# Mutating a minibinder against a DinB-like domain-containing protein

The target was a DinB-like domain-containing protein from unclassified candidate division Zixibacteria.

Target sequence: MQTNKLIADLFKYNTGYLIKHLTEIDKSRLFIRPNYNLNPIIWIFGHIIVSRGGLVEILGEDSQTDNMVCFFSSGTVPLNDPSEYPHIDELMSKFRNLNAQLVRIIIEGGESLLVKQAWGEHDTLGKHLISGYIHESYHIGQISYLFKFTSNPLSRTTRFNYKTKRKNSTSKILLDSLKSVLTVK

Starting binder: MSKEEVNAIMVSLINRLVEVLSNDDPDEEEVEIIMSMMLNMLEEHGEEVSEEIKEELMEVLDEI

Predicted starting complex, target first:
């Protein structure tokens, strides 16, 4: 698989994960802060949106996220009143649009996009894309932790609730392929 | 991609896989998507992945 297509898939996965879980969560939990040093889910998601907007703009297109910067840029303080935030459905719609826009730019740009110079010598658009993905993944980790923060305590004798299915399932094939690749070298 | 970038991506995927596997009702489609991305990363950039990260991933895979 070409590297630009792989990077596009990483962003598509982040989008799918966030949209699925934000759709499923009790909406009152979007605004809860675990303590005053931590941001609520709504702020962290908005910050991901604004940051992805910055990536789109580095790539040469208008992300149409300027009206969100005051809520969600680095250093902003989360608002106490949930009604002062944009509605979560509006934020998710914007994020879907940014996903389609970013993925299109990466796919149409091909491998040559990744090596184009950005701000200075050795600073490439590929580096900004990968750094942007890692930044999103970091914040997704924060949101994922908050999804579980108010869960009922569970007692468990195994680390995972998952086992791969019968032979010839997609997950079993992927598991065997991964193990094979990891042991060859 | 640099070794640092490849390993940062692999760590992000391992962390996400662990989180999804730990859910009360793990979503099979999410597990398959993450493992497919891991396989693509290893096939394209596996030489850049550190032994420590390969060992961490294998430990997770051995539990499923």
């Amino acid at each position: 698989m070409q590297t630009n297509k792989l990077i596009a898939d990483l962003f598509k996965y982040n989008t799918g994960y966030l949209i699925k879980h934000l759709t499923e969560i009790d909406k009152s939990r979007l605004f809860i802060r675990p303590n005053y040093n931590l941001n609520p889910i709504i702020w962290i998601f908005g910050h991901i949106i604004v940051s992805r907007g910055g990536l789109v703009e580095i790539l040469g297109e208008d992300s149409q996220t300027d009206n969100m910067v005051c809520f969600f840029s680095s250093g902003t303080v989360p608002l106490n009143d949930p009604s002062e935030y944009p509605h979560i459905d509006e934020l998710m719609s914007k994020f879907r649009n940014l996903n389609a826009q970013l993925v299109r730019i990466i796919i149409e740009g091909g491998e040559s996009l990744l090596v184009k110079q950005a701000w200075g010598e050795h600073d490439t658009l590929g580096k900004h894309l990968i750094s942007g993905y890692i930044h999103e993944s970091y914040h997704i980790g924060q949101i994922s932790y908050l999804f579980k923060f108010t869960s009922n305590p569970l007692s468990r004798t195994t680390r995972f609730n998952y086992k791969t299915k019968r032979k010839n399932s997609t997950s079993k094939i992927l598991l065997d392929s991964l193990k094979s690749v990891l042991t060859v070298k | 991609m640099s070794k640092e970038e490849v390993n940062a991506i692999m760590v992000s995927l391992i962390n996400r896989l662990v989180e999804v596997l730990s859910n009360d009702d793990p979503d099979e489609e999410e597990v398959e998507i993450i493992m497919s991305m891991m396989l693509n990363m290893l096939e394209e950039h596996g030489e850049e992945v550190s032994e420590e990260i390969k060992e961490e991933l294998m430990e997770v895979l051995d539990e499923i």

Every structure and effect described here was computed, and none has been confirmed by experiment.

## 1. E32→K

E32→K, in the binder's second helix, left predicted affinity essentially unchanged. Glutamate had rested against target T170, S171 and L174 and hydrogen-bonded to the S171 backbone. Lysine lost the bond but kept all three neighbours, suggesting that a long side chain of either charge could cover this patch. The starting design remained the baseline.

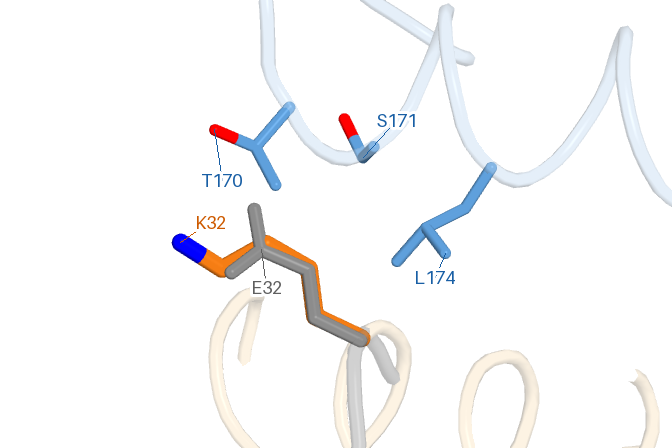
E32→K beside target T170, S171 and L174, with the old side chain in gray, the new one in orange and target residues in blue. Throughout, dashed lines are the polar contacts of just the one model drawn; the text goes by what most predictions agree on, which may be fewer bonds.

## 2. E28→H and K54→Y

Together, E28→H in helix 2 and K54→Y in helix 3 gave no clear predicted gain or loss. Histidine gave up glutamate's hydrogen bonds to target Y162 and S171 and only grazed Y162 and N168. Tyrosine kept lysine's contact with target L182 and added K185. The effects may have cancelled, or both may have been small; neither mutation was kept.

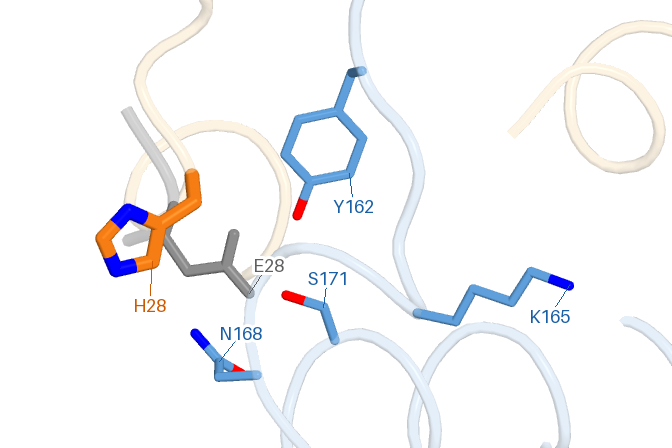
E28→H with target Y162, K165, N168 and S171.

## 3. E30→Q and L42→E

The helix 2 pair E30→Q and L42→E matched the baseline in predicted affinity and was set aside. E30 had lain against target K20 and hydrogen-bonded to H21, whereas glutamine bonded to target Y13 instead. At position 42, glutamate still touched target V181 and L182, its carbon stem perhaps standing in for leucine.

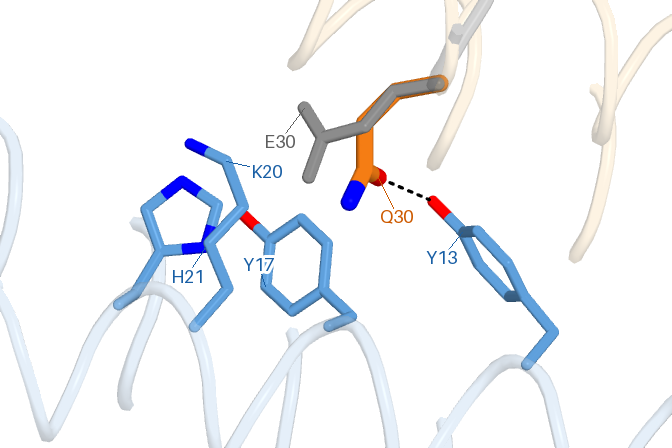
E30→Q with target Y13, Y17, K20 and H21.

## 4. D24→W

Predicted affinity held steady with D24→W, in the loop after the binder's first helix. Aspartate's salt bridge to target R156 gave way to tryptophan packing against target L154, with a backbone hydrogen bond to N161. That salt bridge had also vanished harmlessly in mutant 1, so it was probably dispensable. The baseline stayed.

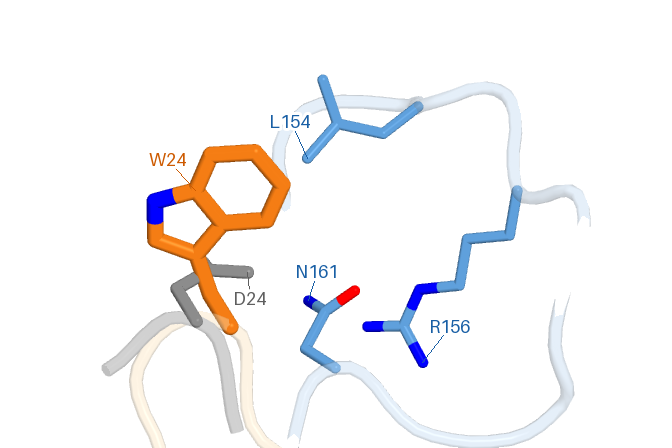
D24→W with target L154, R156 and N161.

## 5. S22→Y and E51→Y

S22→Y and E51→Y made little difference to predicted affinity and were not retained. At the end of helix 1, serine had made a backbone hydrogen bond to target R156; tyrosine made one to N161 and leaned on F160. Position 51, in helix 3, had no lasting target contact with either side chain.

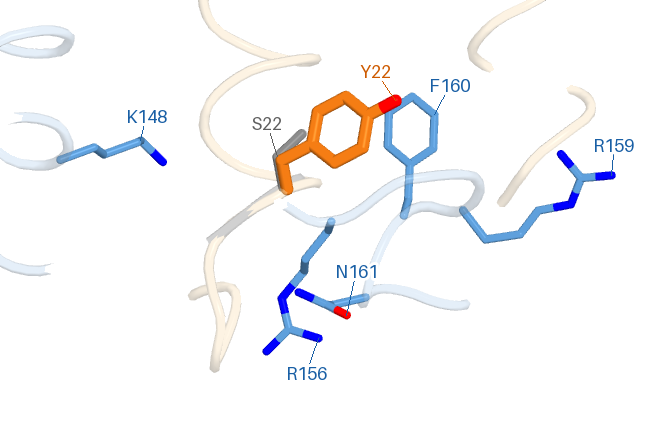
S22→Y with target K148, R156, F160 and N161.

## 6. D27→Q and L61→I

Combining D27→Q with L61→I was neutral in the predictions, leaving the baseline in place. Removing the charge from loop residue 27 reduced a salt bridge with target K20 to a faint touch. In helix 3, isoleucine met the same target residues as leucine, L175, L178 and K179, as might be expected from an equally large nonpolar side chain.

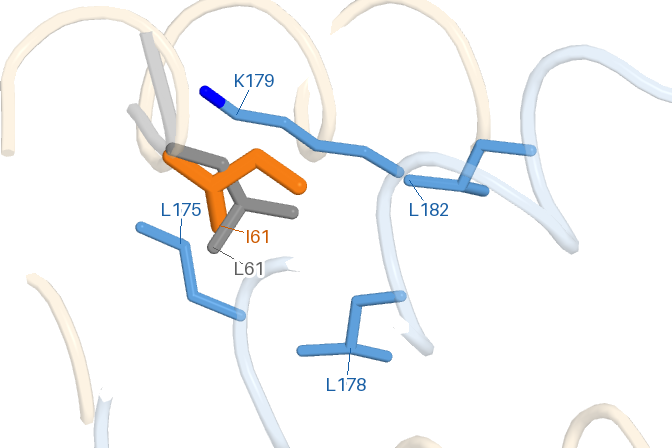
L61→I with target L175, L178, K179 and L182.

## 7. I33→E

I33→E, in helix 2, barely moved predicted affinity and was dropped. Both side chains lay against target Y13, while the mutant gained a salt bridge from binder E30 to target K20 and lost the one from binder D24 to target R156. Tolerance of a charge suggested that position 33 was partly exposed to water.

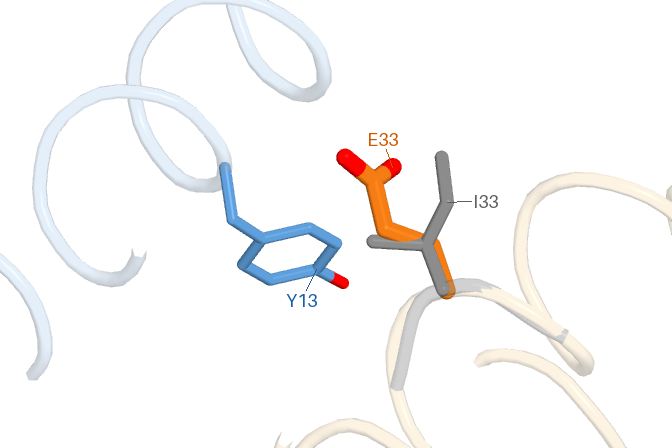
I33→E beside target Y13.

## 8. E30→M

E30→M caused a large predicted loss and was rejected. Glutamate's contacts with target K20 and H21 disappeared, and methionine found no stable partner. The disruption reached helix 1, where binder I9 lost target L10 and Y133 and binder S12 lost its hydrogen bond to Y133. Since glutamine had been tolerated in mutant 3, a polar tip probably mattered more here than the charge itself.

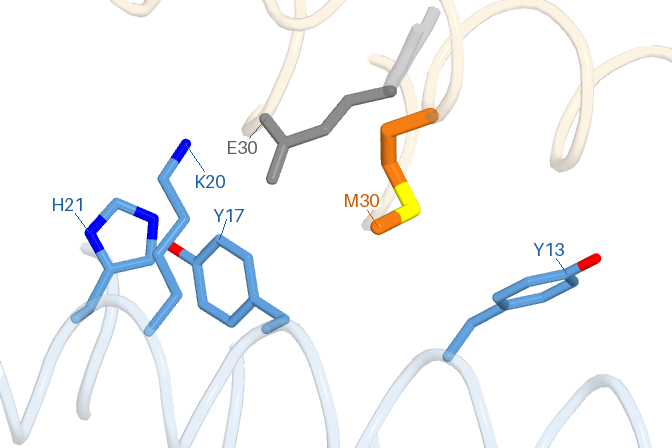
E30→M with target Y13, Y17, K20 and H21.

## 9. M38→V

With M38→V in helix 2, predicted affinity stayed level. Methionine had only brushed target L178, whereas valine packed against it. Binder E30 also gained a salt bridge to target K20, and binder M35 lost contact with target S171. The added contacts brought no clear benefit, so methionine stayed.

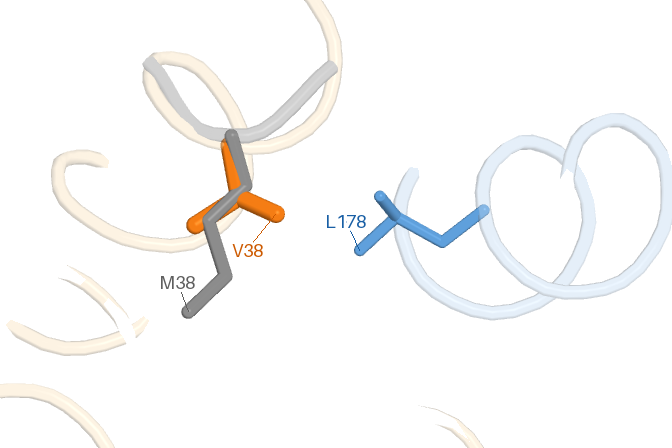
M38→V beside target L178.

## 10. V20→I

Predicted affinity was higher with V20→I, in helix 1, and this mutant became the baseline. Valine had scarcely reached target Y17; isoleucine, one carbon larger, packed against it. Binder R16 also gained a hydrogen bond to target N14, and binder E30 a salt bridge to target K20. That bridge had appeared in neutral mutants too, making closer nonpolar packing on the tyrosine the likelier explanation.

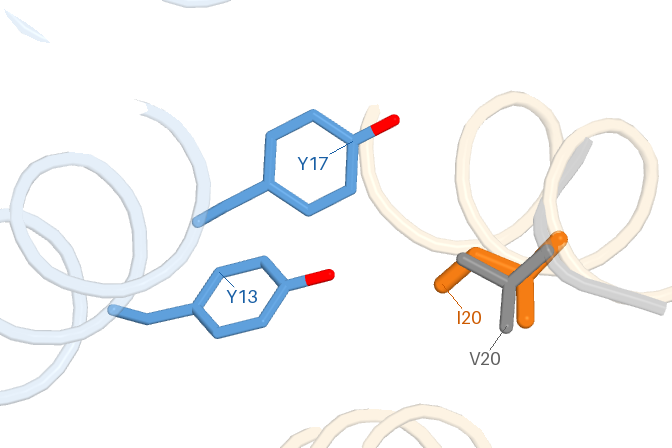
V20→I with target Y13 and Y17.

## 11. E30→F

E30→F lowered predicted affinity relative to the new baseline and was discarded. Phenylalanine spread across target Y13, G16, Y17, K20 and H21, but could not reproduce glutamate's salt bridge to K20 or hydrogen bond to H21. Binder R16 also lost its bond to target N14. Taken with glutamine and methionine, this suggested that position 30 needed hydrogen bonding more than broad nonpolar contact.

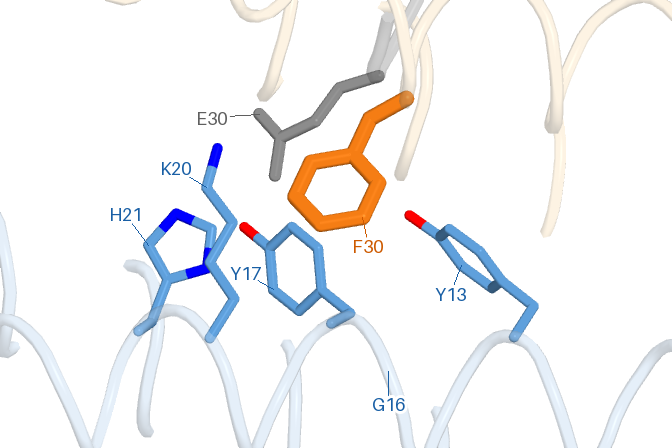
E30→F with target Y13, G16, Y17, K20 and H21.

## 12. E5→V and E28→I

A large predicted loss followed E5→V and E28→I, and neither was kept. In helix 1, valine preserved glutamate's contact with target I130. Isoleucine at 28 lost the hydrogen bonds to target Y162 and S171 and barely reached either residue. Histidine had lost those bonds in mutant 2 without a net penalty, so they alone did not explain the result. Both new side chains branch near the backbone and may have strained their helices, but their effects were not separated.

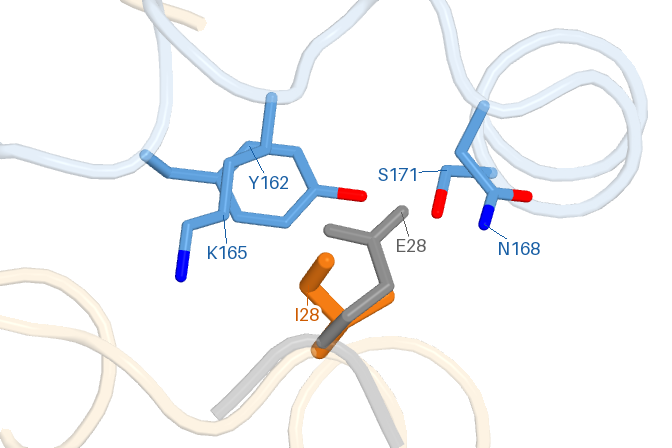
E28→I with target Y162, K165, N168 and S171.

## 13. M35→I and N40→E

M35→I and N40→E, both in helix 2, produced a predicted gain and were carried into the baseline. Methionine had touched target S171, L174 and L178; isoleucine exchanged S171 for L175, giving it an all-leucine setting well suited to a nonpolar side chain. Glutamate kept asparagine's contact with target M1 but sat near target D9, a potentially repulsive pairing.

Elsewhere, binder L21 added a backbone hydrogen bond with target Y162, while binder S12 lost its bond to target Y133. Better packing was a plausible cause of the gain, though neither mutation was tested alone.

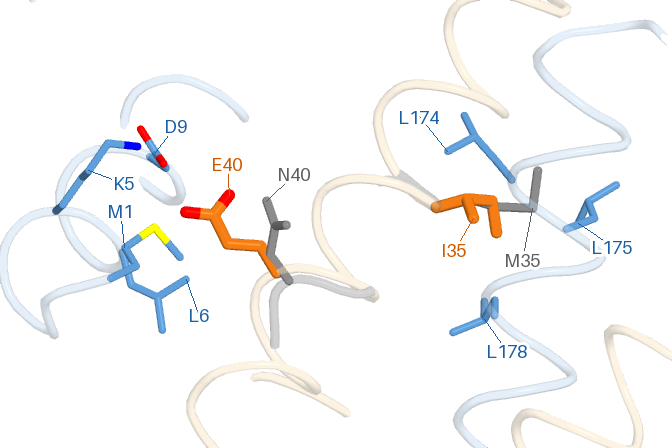
M35→I and N40→E with target M1, D9, L174, L175 and L178.

## 14. M58→F

M58→F, in helix 3, had no appreciable effect on predicted affinity and was not adopted. Phenylalanine retained methionine's contacts with target K179 and L182 and extended to T183. The site appeared to have room for a ring without rewarding it.

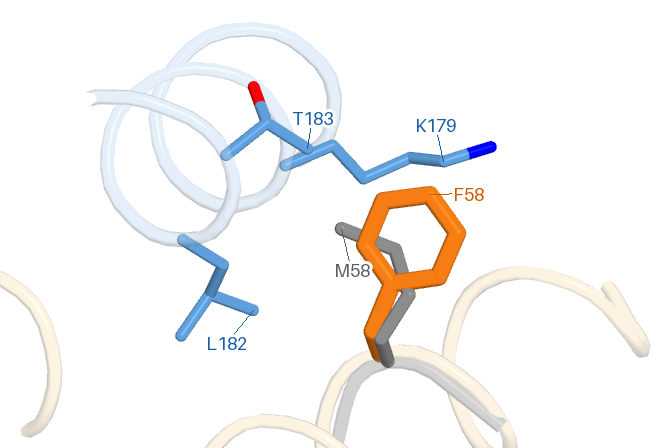
M58→F with target K179, L182 and T183.

## 15. L21→P

Predicted affinity was much lower with L21→P, near the end of helix 1, so leucine was retained. It had packed against target F160 and Y162 and formed backbone-to-backbone hydrogen bonds with N161 and Y162. Proline held no consistent target contact, and binder V18 lost F160 too. Proline lacks a backbone NH and restricts the chain's shape, so it probably disturbed both the helix end and its grip on this target loop.

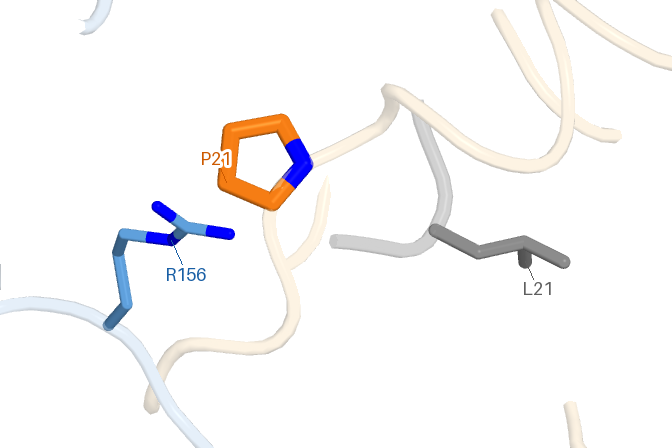
L21→P with target R156, the old binder laid onto the new pose.

## 16. A8→F and E40→N

A8→F with E40→N brought a large predicted loss, and the baseline stood. In helix 1, phenylalanine touched target I134 just as alanine had, its bulk finding no new partner. Asparagine removed the like-charge pairing with target D9 but lost target M1 and only skimmed L6; binder E44 lost M1 as well. Crowding at position 8 or a looser hold on the target's N-terminus could have been responsible, but the paired mutations left this unresolved.

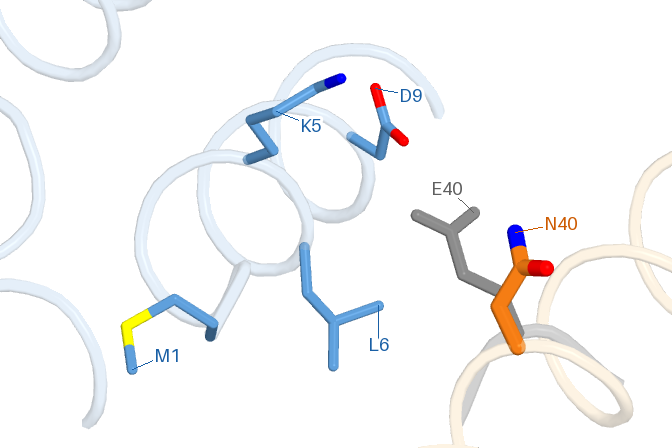
E40→N with target M1, K5, L6 and D9.

## The resulting design

The best design was mutant 13, carrying V20→I, M35→I and N40→E. Its predicted affinity was much higher than the starting binder's, and its interface was modelled with confidence.

Final binder: MSKEEVNAIMVSLINRLVEILSNDDPDEEEVEIIISMMLEMLEEHGEEVSEEIKEELMEVLDEI

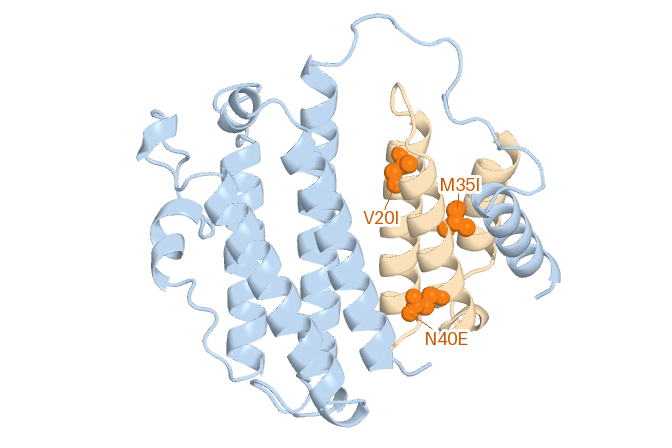
The final complex, with the target in pale blue, the binder in pale orange and side chains that differ from the start as orange spheres.

## What this target wants from a binder

The predictions favored nonpolar side chains on three target surfaces. Binder I20 covered target Y17, beside L13 and I34 on target Y13. Binder I35, L39 and L61 lined the target helix bearing L174, L175 and L178. Binder L21, V60 and I64 gathered around target F160, with L21 also bonding to that loop's backbone. Of these, only isoleucine at 20 gave a predicted gain on its own; I35 was favored together with E40.

Binder position 30 called for a polar side chain, with glutamate pairing with target K20 and H21. Positions 24, 32, 33 and 58 tolerated substitution without benefit.

The predictions argued against proline at 21 and methionine or phenylalanine at 30, and against V5 with I28 or F8 with N40 as pairs. Overall, they favored modest changes in nonpolar fit that preserved the polar contacts at 30 and the hold on the target loop.